An exposed edge of β-sheet poses a particular chemical problem: its backbone amides and carbonyls need partners in the right register, while the side chains around it offer a mixture of grease and charge. The target here, a RapZ-like N-terminal domain-containing protein from Gammaproteobacteria, presents such an edge between helices. A 78-residue minibinder meets it with its first strand and lays a helix alongside. Every structure and outcome below is a computed prediction, not a laboratory measurement.

Target sequence: MKLTIISGRSGSGKSTVLHILEDRGYYCIDNLPASLLHSLANRVFTDETTIPNVAVSIDARNISADLEQVPNILNDLKEKKLPIEIIFLDANSQTLLKRFSESRRKHPLSDENIGLKEAIDKESELLNPFR

Starting binder: QIYIFIYPINGVTEESTKETYSLIYDIVERFIEEEEEEEEEDDEYASYIVRLFPEYYSNFGGDGGGNVLLFFVTIERN

Folding the sequences together gives this model.
């Protein structure tokens, strides 16, 4: 049993990876609040006989303060020798811009003051803890 | 160009490594299929370059006694 953490910039294919893992029998949670990661890990690794492999996505849809705690949470899990895996998905900014131009989805960091290209670039800095 | 970074931390075995390779191939295949489906009539034939770099060292985590296995994958339309 392992815990797989999927992160990456918006438009990089996180949902595709989640679907592949779900087809492989993983229990998948999309858009997990990072503040809940430690509690989830403790529950999963304590209840070993009934829980399949778990995959969660954690990305820029999170609150920035929660994402800042991710390195500490990951280090604690690593020190406990818990079997964790990180999958980080990315693409160059031009590829992401093209994908958003072809889709109807709003970028989680864009708004009336932040354009799509700027949002894509800021997302790289926000998700640095997962790289 | 699409990048996939996979960091198997703790519990790395020969069997888990084979499972990771299998997952990588599934991901690559699915991404290529999705690119072809999103391309309308002018995608009659597309080729892709896929590179896989398995390494036992990563700057992630800074664990002085241990390294994590890193799979770095790039997918690029030719």
């Amino acid at each position: 049993m392992k815990l797989t953490i999927i992160s990456g910039r918006s438009g990089s294919g996180k949902s595709t990876v989640l679907h592949i893992l779900e087809d492989r029998g993983y229990y998948c949670i999309d858009n997990l609040p990072a503040s809940l990661l430690h509690s989830l890990a403790n529950r999963v690794f304590t209840d070993e006989t009934t829980i399949p492999n778990v995959a969660v996505s954690i990305d820029a849809r999170n609150i920035s303060a929660d994402l800042e705690q991710v390195p500490n949470i990951l280090n604690d899990l690593k020190e406990k020798k818990l079997p964790i895996e990180i999958i980080f998905l990315d693409a160059n900014s031009q590829t992401l811009l093209k994908r958003f131009s072809e889709s109807r989805r709003k970028h989680p960091l864009s708004d009336e003051n932040i354009g799509l290209k700027e949002a894509i670039d800021k997302e790289s800095e926000l998700l640095n803890p997962f790289r | 160009q699409i990048y996939i970074f996979i960091y198997p931390i703790n519990g790395v075995t020969e069997e888990s490594t084979k499972e990771t390779y299998s997952l990588i191939y599934d991901i690559v295949e699915r991404f290529i299929e999705e690119e072809e489906e999103e391309e309308e009539e002018d995608d009659e034939y597309a080729s892709y370059i896929v590179r896989l770099f398995p390494e036992y060292y990563s700057n992630f985590g800074g664990d002085g006694g241990g390294n994590v296995l890193l799979f770095f994958v790039t997918i690029e339309r030719n």

Substitutions are always in the binder, and target residues are labelled as such.

Round 1 tries F5->Y + P8->Q + F31->L. In the strand, F5 pairs backbones with target F88 and packs against it, while P8 only grazes target I84 and E85; helical F31 rests on target G13 and T16. The variant ranks higher and becomes the running best. Y5 preserves its contacts, L31 keeps only target T16, and Q8 hydrogen-bonds to target E85. That bond, and removing proline from a strand, may account for the gain.

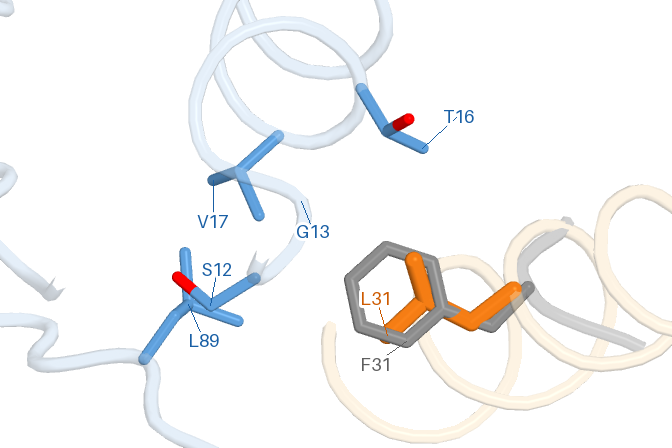
F31->L near target G13, T16 and V17, with the old side chain gray, the new one orange and target residues blue. These views use one predicted model apiece and draw its polar contacts as dashes; only those that persist from model to model count as bonds in the text.

Round 2 makes Y3->R + Y5->L + S22->P. Y3 lies against target D90 and A91, Y5 against target F88, and S22 hydrogen-bonds to target R24. Predicted affinity is far lower, and no reliable binding geometry emerges. Losing two aromatic rings or putting proline in the helix could be responsible.

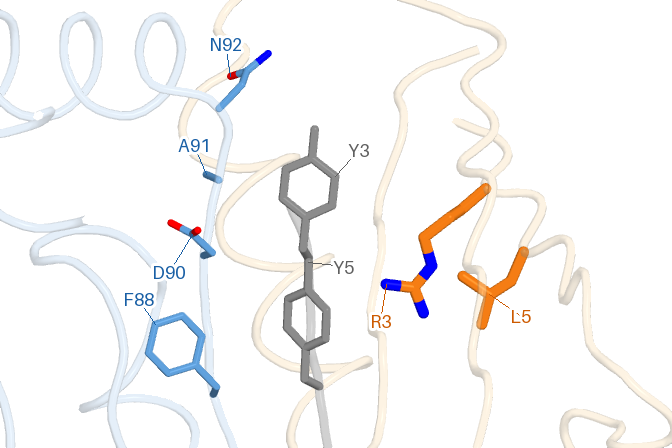
Y3->R + Y5->L, overlaid on the earlier pose, beside target F88, D90 and A91.

Round 3 tests E38->V + D63->N. Helical E38 sits near the like-charged target E102, and loop residue D63 has no stable partner. The ranking is essentially unchanged, so neither is kept. Neither replacement engages the target, suggesting that the repulsion costs little.

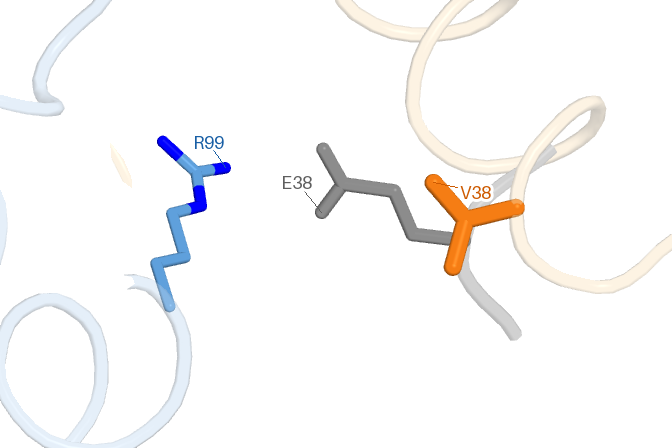
E38->V near target R99.

Round 4 alters the helix with D26->E + I27->P + R30->L. D26 forms a salt bridge with target R24, I27 packs against target V17 and I20, and R30 touches target T16. The design badly underperforms in silico, with no dependable pose. Proline, which cannot donate a helical hydrogen bond, is the likeliest cause.

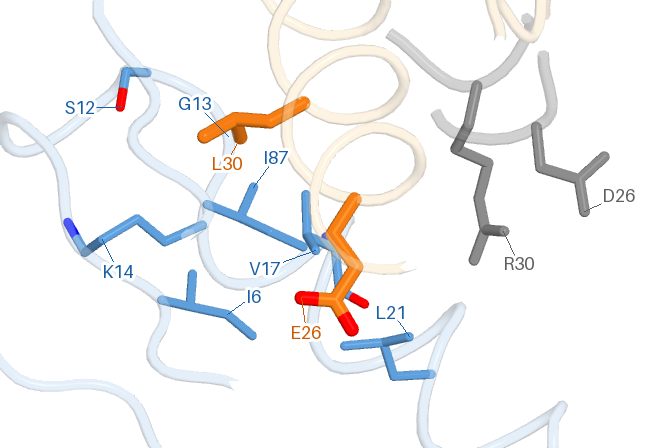
R30->L + D26->E, superimposed on the earlier pose, with target G13, K14, V17 and L21.

Round 5 combines Q1->M + I4->Y + Y5->N + I27->V. Q1 hydrogen-bonds through its backbone to target N92 and T95, I4 contacts target L89, Y5 covers target F88, and I27 meets target V17 and I20. The modelled interaction gets weaker. Most contacts survive, and Y3 adds a hydrogen bond to target D90, but N5 no longer packs on target F88. Backbone pairing alone may be insufficient there.

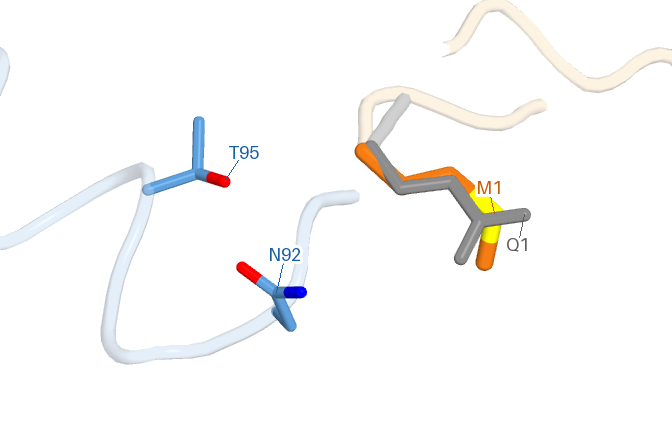
Q1->M beside target N92 and T95.

Round 6 introduces I2->M + Y7->W into the strand. I2 merely brushes the target around D90, while Y7 pairs with target I86 and packs against it and target R131. This pair is expected to help, and both are carried forward. M2 remains peripheral and W7 keeps the same partners. The larger ring may cover them better, though the contacts do not settle the cause.

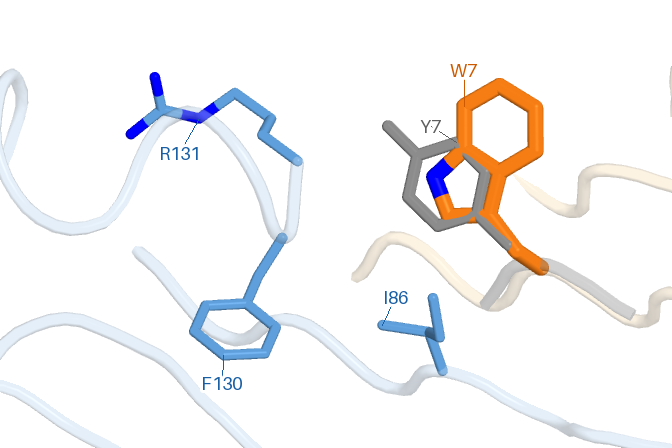
Y7->W with target I86, F130 and R131.

Round 7 applies N10->Q + D26->E. In the loop after the strand, N10 hydrogen-bonds to the backbone of target K78 and L82; D26 touches target I20 and R24. The result ranks lower. E26 retains its packing and salt bridge, whereas Q10 still touches target K81 and L82 but loses both hydrogen bonds. Its extra methylene probably misplaces the amide.

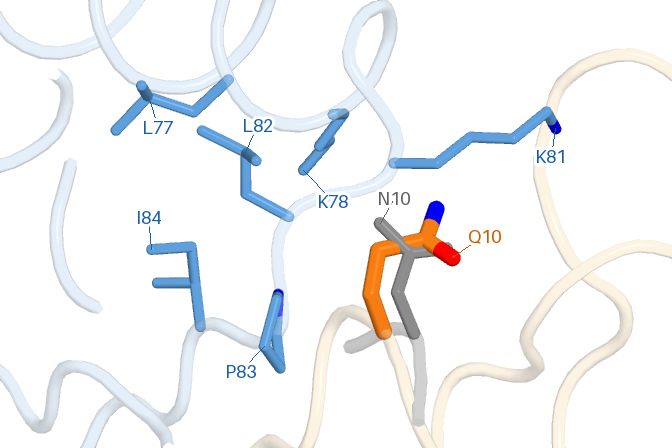
N10->Q among target K78, K81 and L82.

Round 8 brings Y5->F + Q8->R + T13->S + G65->D. Y5 now reaches target R131 as well as F88, and Q8 bonds to target E85. In the loops, T13 has no lasting contact and G65 skims target K81. Predicted affinity falls. D65 gains a salt bridge to target K81, but F5 loses target R131, and R8 trades its hydrogen bond for proximity to positively charged target K2. The strand losses seem to outweigh the bridge.

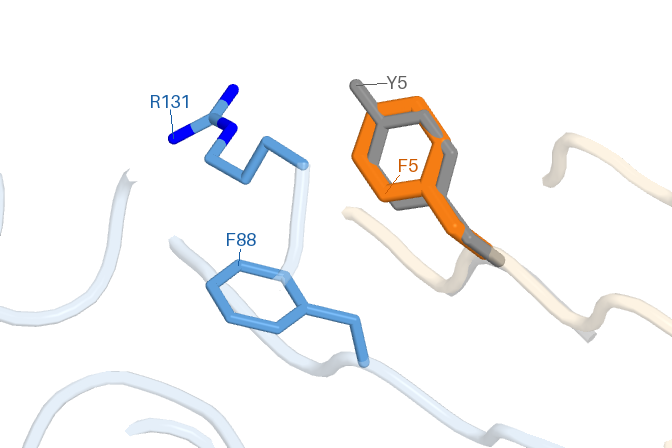
Y5->F beside target F88 and R131.

Round 9 makes I9->Y + S47->T + G64->D + L69->M. Only I9 has steady contacts, pairing with target I84 and packing against it and target K78. The variant outperforms the running best in silico and replaces it. Y9 keeps those partners, D64 forms a backbone hydrogen bond with target K81, and T47 and M69 stay unengaged. W7 loses its packing, however, and N10 its bond to target K78, so the contacts explain the gain only partly.

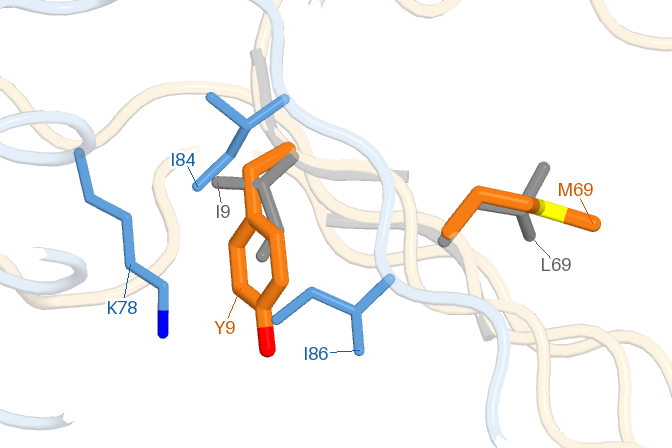
I9->Y + L69->M with target K78, I84 and I86.

Round 10 tests K18->R + F53->N, in the helix and second strand, neither in steady contact with the target. The modelled interaction stays about level, and the running best stands. The replacements also lack partners, and D64 loses its bond to target K81, apparently at little cost.

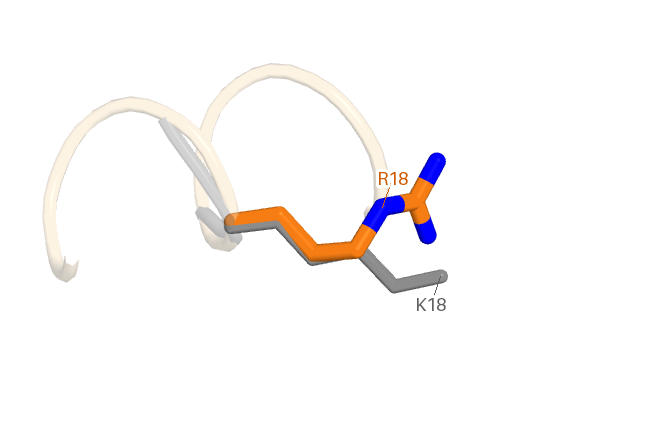
K18->R, with no target residue near enough to draw.

Round 11 tries Y3->P + I6->V + I27->L. Y3 packs on target D90 and A91, I6 on target E85 and I87, and I27 on target V17 and I20. The design ranks far lower. V6 keeps its partners, but P3 loses target A91 and L27 exchanges target I20 for T16. Although W7 gains packing, Q1 separates from target N92 and L23 from target R24. Proline may distort the strand while leucine shifts the helix.

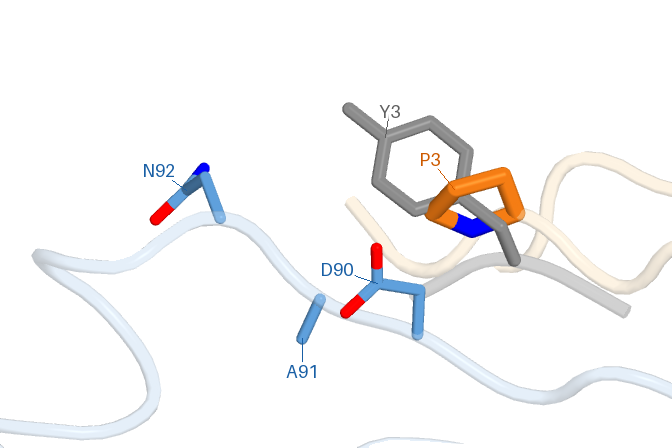
Y3->P beside target D90, A91 and N92.

Round 12 combines Q1->G + I4->K + E19->T + I27->F. Q1 bonds to target N92 and T95, I4 touches target L89, helical E19 grazes target R24, and I27 contacts target V17 and I20. The set is expected to hurt severely, and the binder's placement becomes uncertain. Charge at one hydrophobic contact and bulk at another are plausible causes.

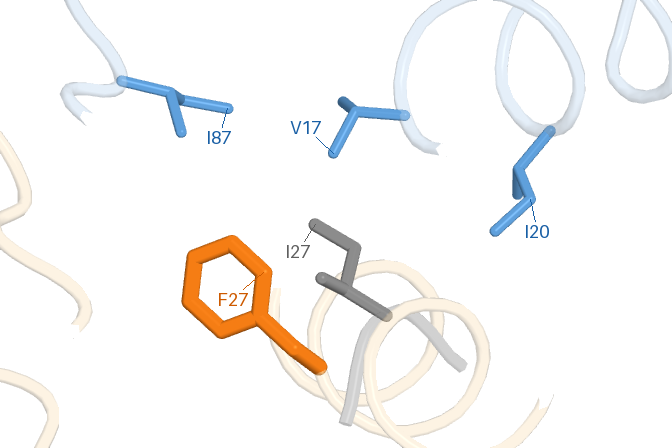
I27->F with target V17, I20 and I87.

Round 13 makes I4->H + I27->Y + R30->M + E38->D. I4 and I27 hold their hydrophobic contacts, R30 touches target T16, and E38 by now forms a salt bridge with target R99. Predicted affinity drops sharply, and the binder docks differently. H4 and D38 disengage, Y27 moves toward target G13 and T16, and M30 adds target I20. The original arrangement may not accommodate the new rings.

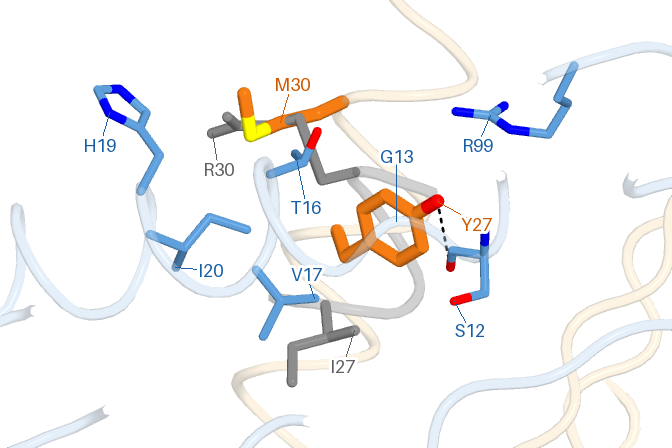
I27->Y + R30->M near target G13, T16, V17 and I20.

Round 14 applies Y3->W + I4->K + E38->D, at residues contacting target D90 and A91, L89, and R99, respectively. The modelled interaction gets much weaker. The pose shifts, none of the replacements holds a contact, and Y5 loses target R131. Added bulk and charge probably unseat the start of the strand.

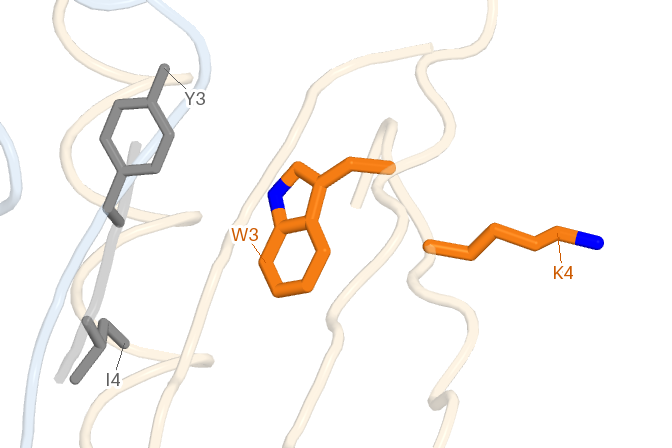
Y3->W + I4->K, with the old binder overlaid on the new pose and no target residue close enough to show.

Round 15 pairs E38->A + F53->N. E38 bridges to target R99, while F53 has no regular partner. The variant ranks much lower. The bridge disappears, as do contacts from I4 to target L89, E34 to target T16 and E39 to target K98, although W7 regains packing. Since N53 and V38 each appeared in neutral rounds, the size of this loss is hard to explain.

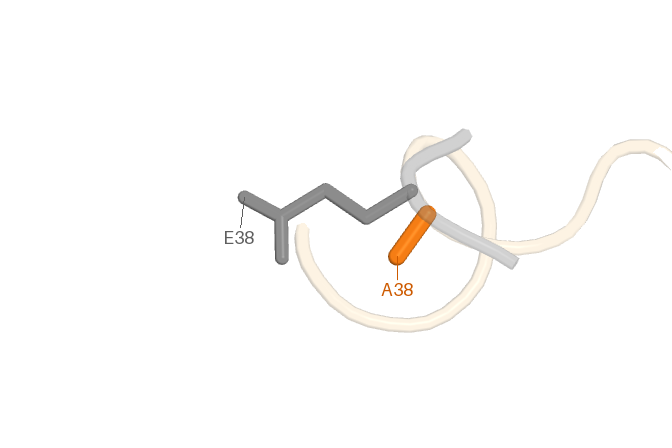
E38->A, with the old binder superimposed on the new pose and no target residue within drawing range.

Round 16 tests N10->R + S22->N + E38->K. N10 bonds to the backbone of target L82, S22 to target R24, and E38 to target R99. Predicted affinity is about the same, and nothing is kept. N22 still bonds to target R24, but R10 and K38 approach the like charges of target K81 and R99. A new hydrogen bond from Y9 to target K78 may compensate. The E38 salt bridge thus appears dispensable in this combination.

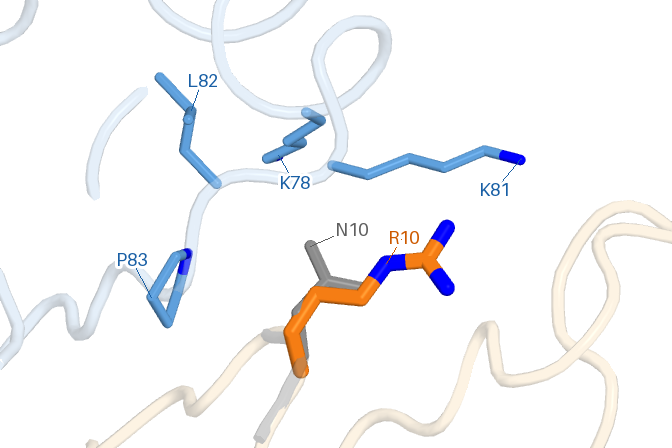
N10->R near target K78, K81, L82 and P83.

The best design overall carries the substitutions of rounds 1, 6 and 9. It ranks far above the start, with a confidently predicted interface.

Final binder: QMYIYIWQYNGVTEESTKETYSLIYDIVERLIEEEEEEEEEDDEYATYIVRLFPEYYSNFGGDDGGNVMLFFVTIERN

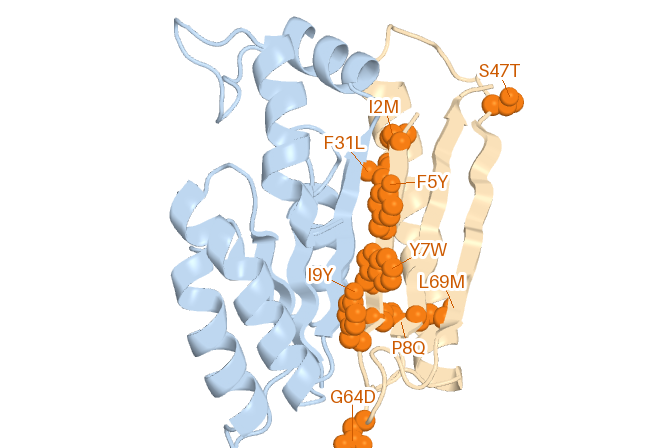
The final complex, with the target pale blue, the binder pale orange and side chains changed from the start as orange spheres.

Because substitutions came in groups, individual preferences remain inferences. The predictions favor a binder strand whose positions 1, 3, 5, 7 and 9 pair with target N92, D90, F88, I86 and I84. Its preferred side chains are aromatic, namely Y3, Y5, W7 and Y9, with aliphatic I4 against target L89, I6 against target I87, and Q8 bonding to target E85. After the strand, the short amide of N10 suits the target backbone, though arginine is tolerated in one combination.

On the binder helix, the predictions favor I27 against target V17 and I20, where every variant carrying a replacement ranks lower, with polar S22 and acidic D26 facing target R24. Acidic E38 and E39 complement target R99 and K98, but the evidence at position 38 is mixed. They disfavor proline in the paired strand or contacting helix, charged or aromatic residues at position 4, and bulky rings at position 27.